Scientist: How does a nanobody grip a site that mixes a partly greasy helix with strands and charged loops? The target is a Bacteroides protein containing a DNA mismatch repair MutS-like N-terminal domain.

The target sequence is: MIELFDNLKNIYPDKIILLRIDNYYELYREDAKRASGVLHINALTRIVNDEDISVIRFHMQDLSRNLEKLVRGGLKVAIYDDKL

The starting nanobody, numbered sequentially, is: QVQLQESGGGLVQAGGSLRLSCAASGNTLSKHILGWYRQAPGKEREFVAGIFGSTTNQADSVKGRFTISRDNAKNTVYLQMNSLKPEDTAVYYCAAQGAHPPSGYWGQGTQVTVSS

Backbone model:
Amino acid sequence: MIELFDNLKNIYPDKIILLRIDNYYELYREDAKRASGVLHINALTRIVNDEDISVIRFHMQDLSRNLEKLVRGGLKVAIYDDKL
Amino acid sequence: QVQLQESGGGLVQAGGSLRLSCAASGNTLSKHILGWYRQAPGKEREFVAGIFGSTTNQADSVKGRFTISRDNAKNTVYLQMNSLKPEDTAVYYCAAQGAHPPSGYWGQGTQVTVSS
Repeated sequence: MIELFDNLKNIYPDKIILLRIDNYYELYREDAKRASGVLHINALTRIVNDEDISVIRFHMQDLSRNLEKLVRGGLKVAIYDDKL
Repeated sequence: QVQLQESGGGLVQAGGSLRLSCAASGNTLSKHILGWYRQAPGKEREFVAGIFGSTTNQADSVKGRFTISRDNAKNTVYLQMNSLKPEDTAVYYCAAQGAHPPSGYWGQGTQVTVSS
């Protein structure tokens, strides 16, 4: 999953990537840090391939509300959700 | 299972152009994140250019010189390289990333050598 995020960042370097994982959207790395302040969600640390990665997540039911907060916070957003 | 085959590499003088091709077999690439990467001797592999849907991006070091494109009918992705410099010398790899199931595919690579 982190590889998918990194590949999407290569395409959309200036956008916050929201990645659908089951019933949640997740943000990684610097995207997580930037979004944490805007959404008031504390970032957690996840170990992936021996690397510490900042992660935030929120339930898919909160997408519209959190998307509005991100955009009003001046962030451009791309959503990867293969269930849409 | 996707298989990727690069072609079009070779020796070219600085200022010249090459077009790399990456033909895919086994599956359609329309939903994949597609990219070109390169690795020079003694260096880490680096992103060169990528395409997803209608959106493309290139690494800063090649912006204005390299263009990624694709032909869905031929299931092929291209890298047009213009104004080549000796620092572009590397093995160039085509890559495809799928999400369902999660999958990553790499070609064998094609050598590009730019002489001064």

Colleague: It has to cover nonpolar surface without stranding polar groups. The structures here are computed, and every effect comes from comparing modelled interfaces, so nothing is measured.

Scientist: What does Q97Y do in the binder's CDR3?

Colleague: Q97 rests against the target's L4 and hydrogen-bonds to its N7. The swap comes out ahead in the prediction and becomes the incumbent. Y97 lies against N7, while the binder's K31 gains hydrogen bonds to the target's Y80 and D82, so the benefit may be partly indirect.

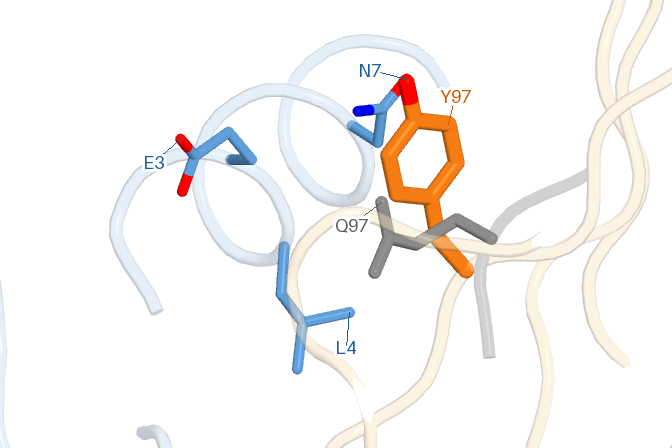
Q97Y beside target E3, L4 and N7, with the old side chain gray, the new one orange and target residues blue. In every panel, a dashed line is a polar contact in that particular model; the description keeps to bonds found in a majority of the models.

Scientist: And F52A, in CDR2?

Colleague: F52 contacts the target's L8, I11, Y12 and Y80. This design underperforms in silico. Alanine keeps I11 and Y12 but cannot reach L8 or Y80, and in this setting the lost nonpolar cover probably costs something.

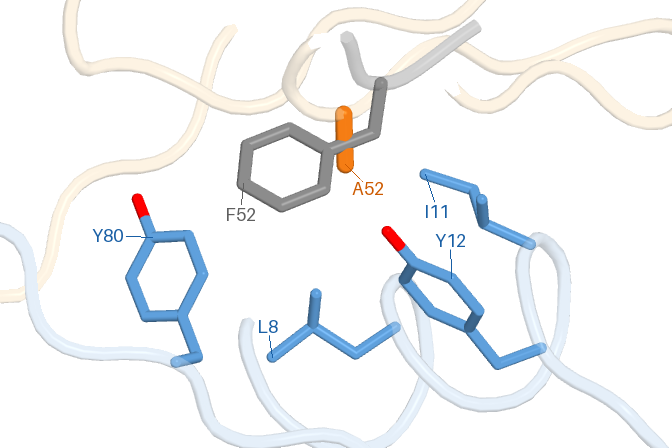
F52A with target L8, I11, Y12 and Y80.

Scientist: What about G98L in CDR3?

Colleague: G98 only grazes the target's L4 and Y80. The calculation disfavors the swap. Leucine merely brushes those two and D82, apparently adding bulk without finding a useful partner.

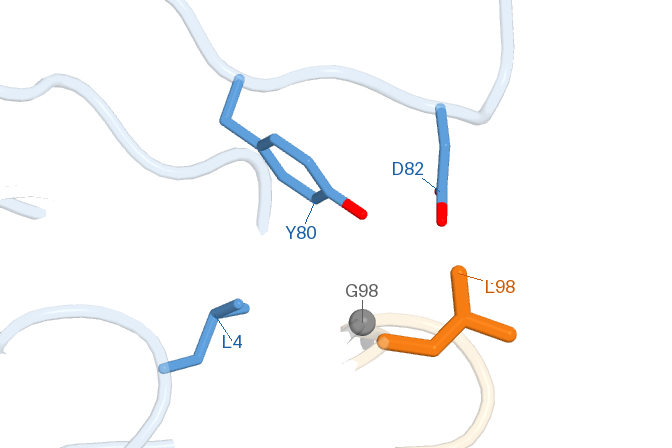
G98L near target L4, Y80 and D82.

Scientist: How do N57T and P102I fare together?

Colleague: In CDR2, N57 hydrogen-bonds to the backbone of the target's N10 and touches I11, while P102 in CDR3 sits on the target's M1. The pair comes out far behind in the prediction, with no reliable binding mode. Losing the hydrogen bond or proline's rigidity could matter, but the effects cannot be separated.

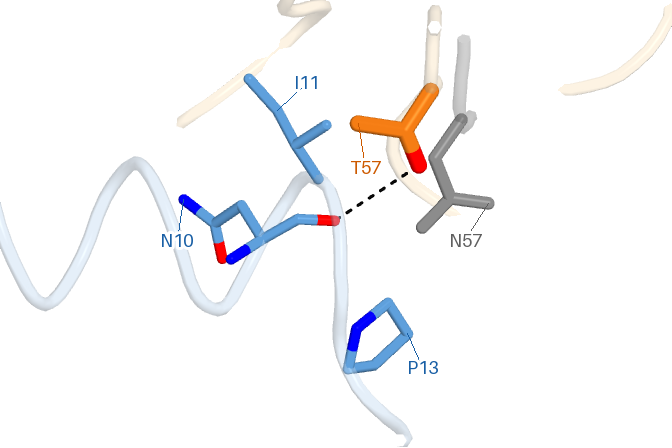
N57T with target N10, I11 and P13.

Scientist: What happens with I33E in CDR1?

Colleague: I33 nestles against N7, L8 and I11 on the target's helix. Glutamate is predicted to destabilize the complex severely, and the binder's placement becomes uncertain. Burying a charge against that largely nonpolar patch is probably costly.

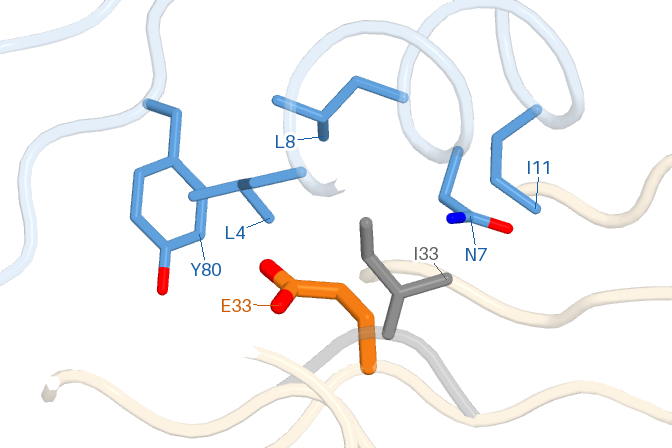
I33E laid onto the earlier design's pose, with target L4, N7, L8, I11 and Y80.

Scientist: And G50A in CDR2?

Colleague: G50 makes only glancing contact with the target's I11. The design underperforms badly in silico and has no trustworthy pose. The contacts don't explain it, though there may be no room for even a methyl group.

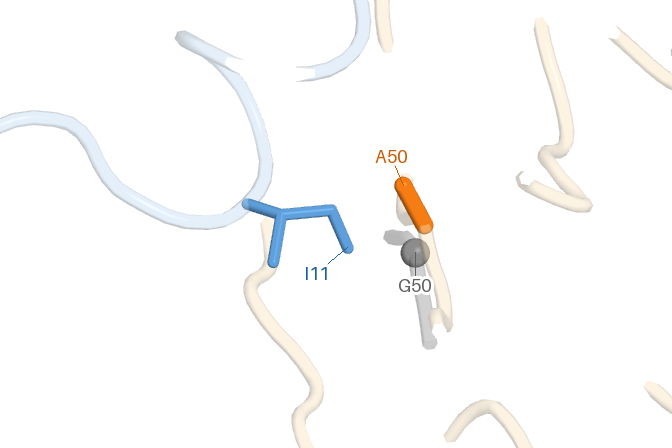
G50A beside target I11.

Scientist: What does G98R do?

Colleague: This is again the glycine skimming the target's L4 and Y80. The swap is predicted to stabilize the complex, so the incumbent now carries Q97Y and G98R. Arginine forms a salt bridge with the target's D82. Since leucine did not help here, complementary charge probably matters more than bulk.

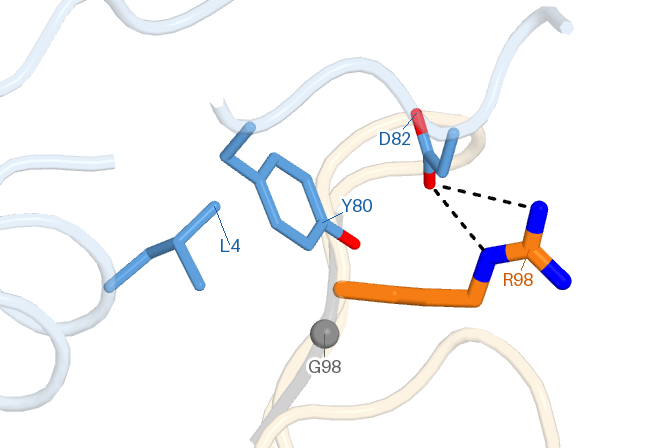
G98R with target L4, Y80 and D82.

Scientist: How about I33L?

Colleague: In this incumbent, I33 contacts the target's L4, L8 and Y80. Leucine comes out behind in the prediction. It reaches L4, N7, L8 and I11 but leaves Y80, and the binder's K31 loses its hydrogen bond to Y80 too. Isoleucine's branching seems to fit better.

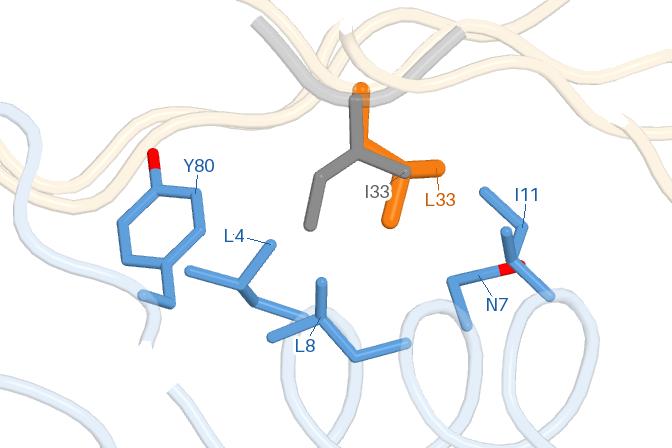
I33L among target L4, N7, L8, I11 and Y80.

Scientist: And A99E in CDR3?

Colleague: A99 touches the target's M1 and Y80, and its backbone hydrogen-bonds to Y80 and D82. The swap is strongly disfavored by the calculation. Glutamate keeps the backbone bonds but lies against the target's L4 and I21, nonpolar neighbors that probably do little to offset its charge.

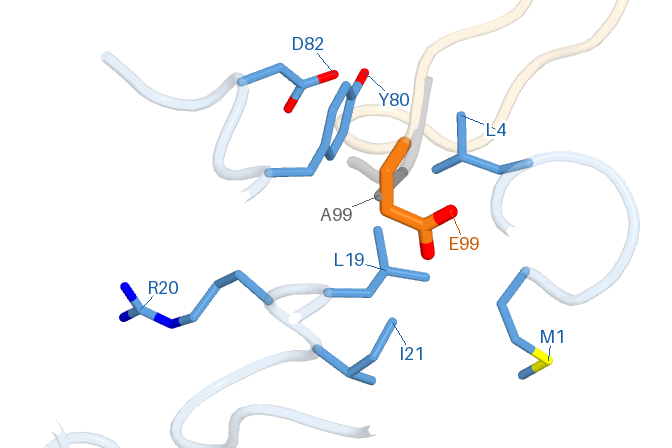
A99E with target M1, L4, L19, R20, I21, Y80 and D82.

Scientist: What does L34P do in CDR1?

Colleague: L34 has hardly any contact, just skirting the target's I11. The design underperforms in silico. Proline only grazes N7, while the binder's K31 and A99 lose contacts with the target's D82. A distorted binder backbone is a plausible cause.

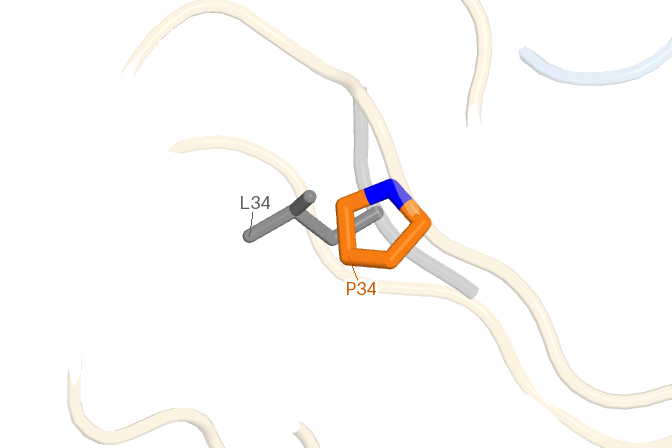
L34P, with no target residue close enough to be drawn.

Scientist: What about Y97A with H100Y, both in CDR3?

Colleague: Y97 lies on the target's E3 and N7. H100 contacts its R20, D82 and K83 and hydrogen-bonds to D82 and the D22 backbone. Together the swaps are predicted to destabilize the complex greatly, leaving no dependable pose. Either the lost ring at 97 or disrupted bonding at 100 could be responsible.

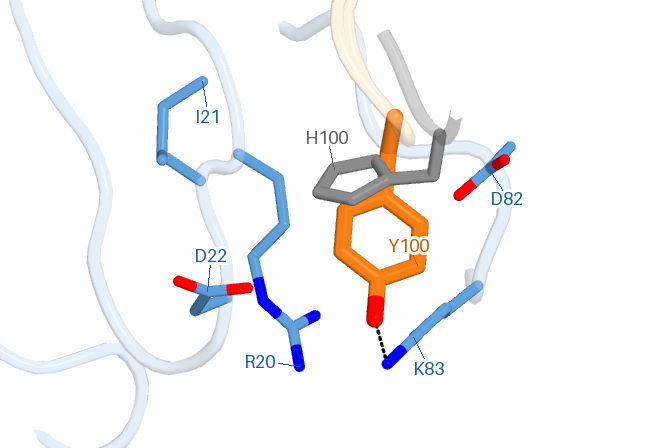
H100Y with target R20, I21, D22, D82 and K83.

Scientist: And I33G with N57Y?

Colleague: I33 covers the target's L4, L8 and Y80, and N57 holds the N10 backbone and touches I11. The design falls far behind in the prediction, and its docking is unresolved. Glycine strips away nonpolar contact and tyrosine replaces a compact hydrogen-bonding group, but neither can be singled out.

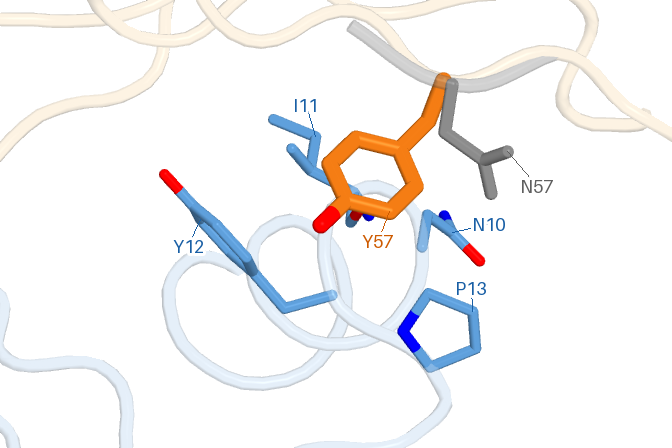
N57Y laid onto the earlier design's pose, with target N10, I11, Y12 and P13.

Scientist: How does G35I combined with F52A fare?

Colleague: G35, in CDR1, has no consistent target contact, and F52 now touches the target's Y12 and Y80. The pair outperforms the incumbent in silico by a wide margin, and both swaps carry forward. I35 rests against the target's N7, and A52 against I11 and Y12. F52A alone hurt an earlier incumbent, so adding bulk at one position while removing it at another may let the helix seat better. Neither swap can take the credit alone.

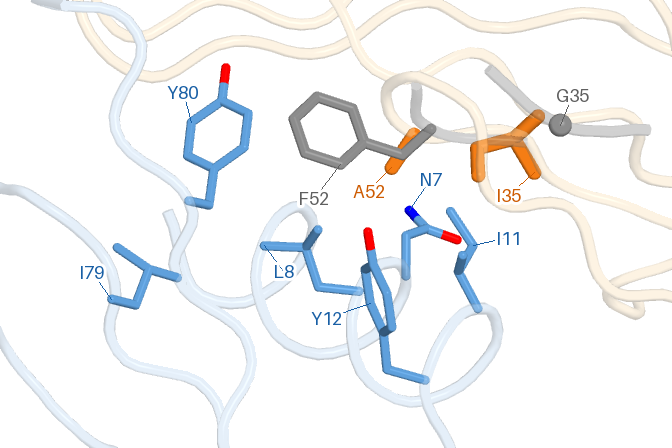
F52A and G35I with target N7, L8, I11, Y12, I79 and Y80.

Scientist: What happens with H100R?

Colleague: H100 fits among the target's R20, I21, D82 and K83, hydrogen-bonding to D82 and the D22 backbone. The calculation heavily disfavors arginine. It gains a salt bridge to the target's D81, but gives up the D22 bond and one to D82, and brings positive charge close to R20. Those costs probably outweigh the new pairing.

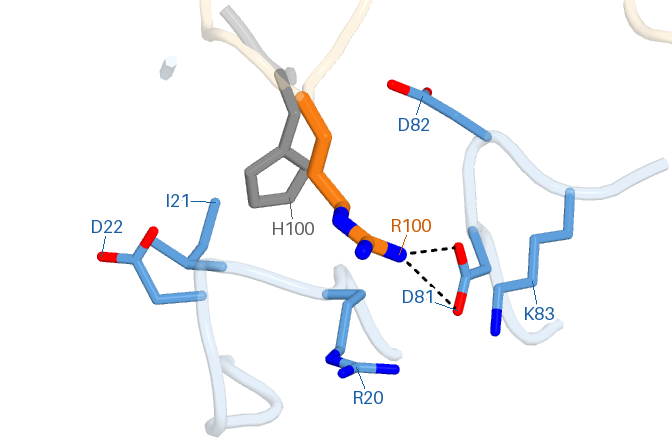
H100R with target R20, I21, D22, D81, D82 and K83.

Scientist: And Y97F with R98D?

Colleague: Y97 contacts the target's E3 and L4, and R98 pairs with its D82. This design comes out far behind in the prediction. F97 still lies on the helix, at E3 and N7, while D98 puts a negative charge near D82. Repulsion replacing attraction is a likely reason, although the missing hydroxyl may contribute.

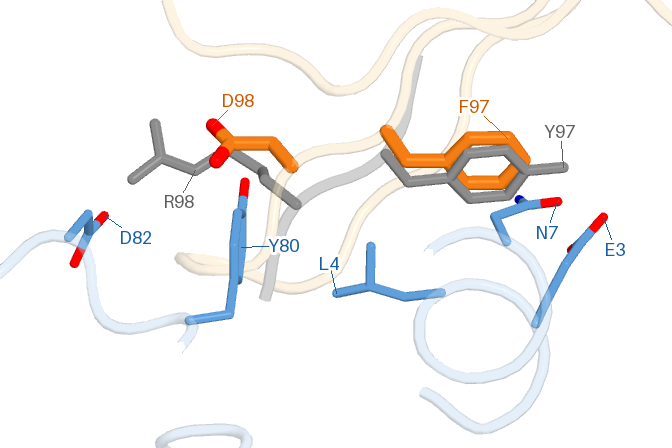
Y97F and R98D with target E3, L4, N7, Y80 and D82.

Scientist: What about K31N with P102S?

Colleague: K31, in CDR1, hydrogen-bonds through its backbone to the target's Y80, and P102 rests on M1. A large destabilization of the complex is predicted. N31 keeps the backbone bond, but S102 and the binder's A99 both lose M1. A looser CDR3 or the loss of lysine's charge could explain it.

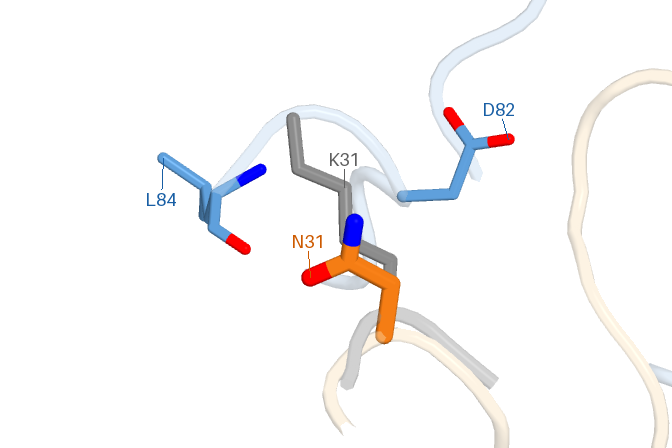
K31N near target D82 and L84.

Scientist: And I35H?

Colleague: I35 sits against the target's N7. Histidine underperforms sharply in silico. It hydrogen-bonds to N7 and also touches I11, while the binder's Y97 loses the target's L4. The added bonds may not repay the cost of burying a polar ring.

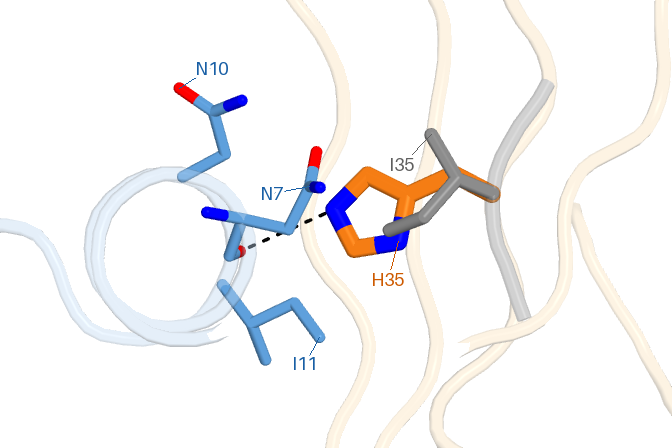
I35H with target N7, N10 and I11.

Scientist: Which design is best overall?

Colleague: The one carrying G35I, F52A, Q97Y and G98R. It comes out far ahead of the start in the prediction, with a confidently modelled interface.

Its sequence is: QVQLQESGGGLVQAGGSLRLSCAASGNTLSKHILIWYRQAPGKEREFVAGIAGSTTNQADSVKGRFTISRDNAKNTVYLQMNSLKPEDTAVYYCAAYRAHPPSGYWGQGTQVTVSS

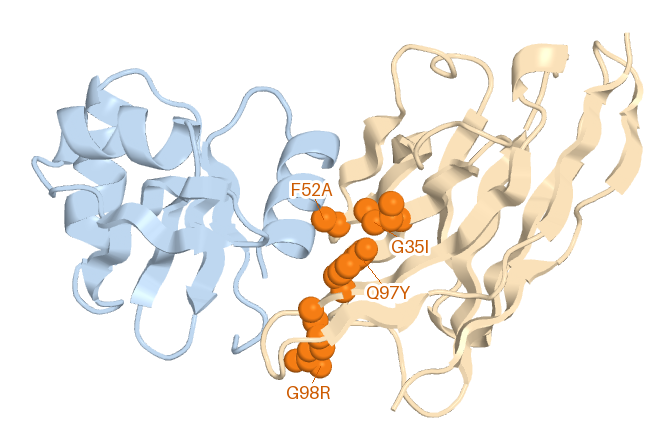
The whole final complex, with the target pale blue, the binder pale orange and side chains that differ from the start as orange spheres.

Scientist: So what does this target want from a binder?

Colleague: Along the target's helix, the predictions favor fitted packing: isoleucine at binder position 33 over L4, L8 and nearby Y80, isoleucine at 35 together with alanine at 52, and tyrosine at 97. Around the target's D82, they favor arginine at 98 for a salt bridge, histidine at 100 for hydrogen bonds and a small alanine at 99. The binder's Y37 and N57 supply hydrogen bonds to the target's N7 and N10, and P102 covers M1, though none of these three is swapped alone.

The predictions favor keeping the binder's G50 and L34, and avoiding glutamate at 33 or 99, histidine at 35, arginine beside the target's R20 and probably an acid facing D82. An extra hydrogen bond or salt bridge seems to help only when the surroundings suit the side chain that makes it.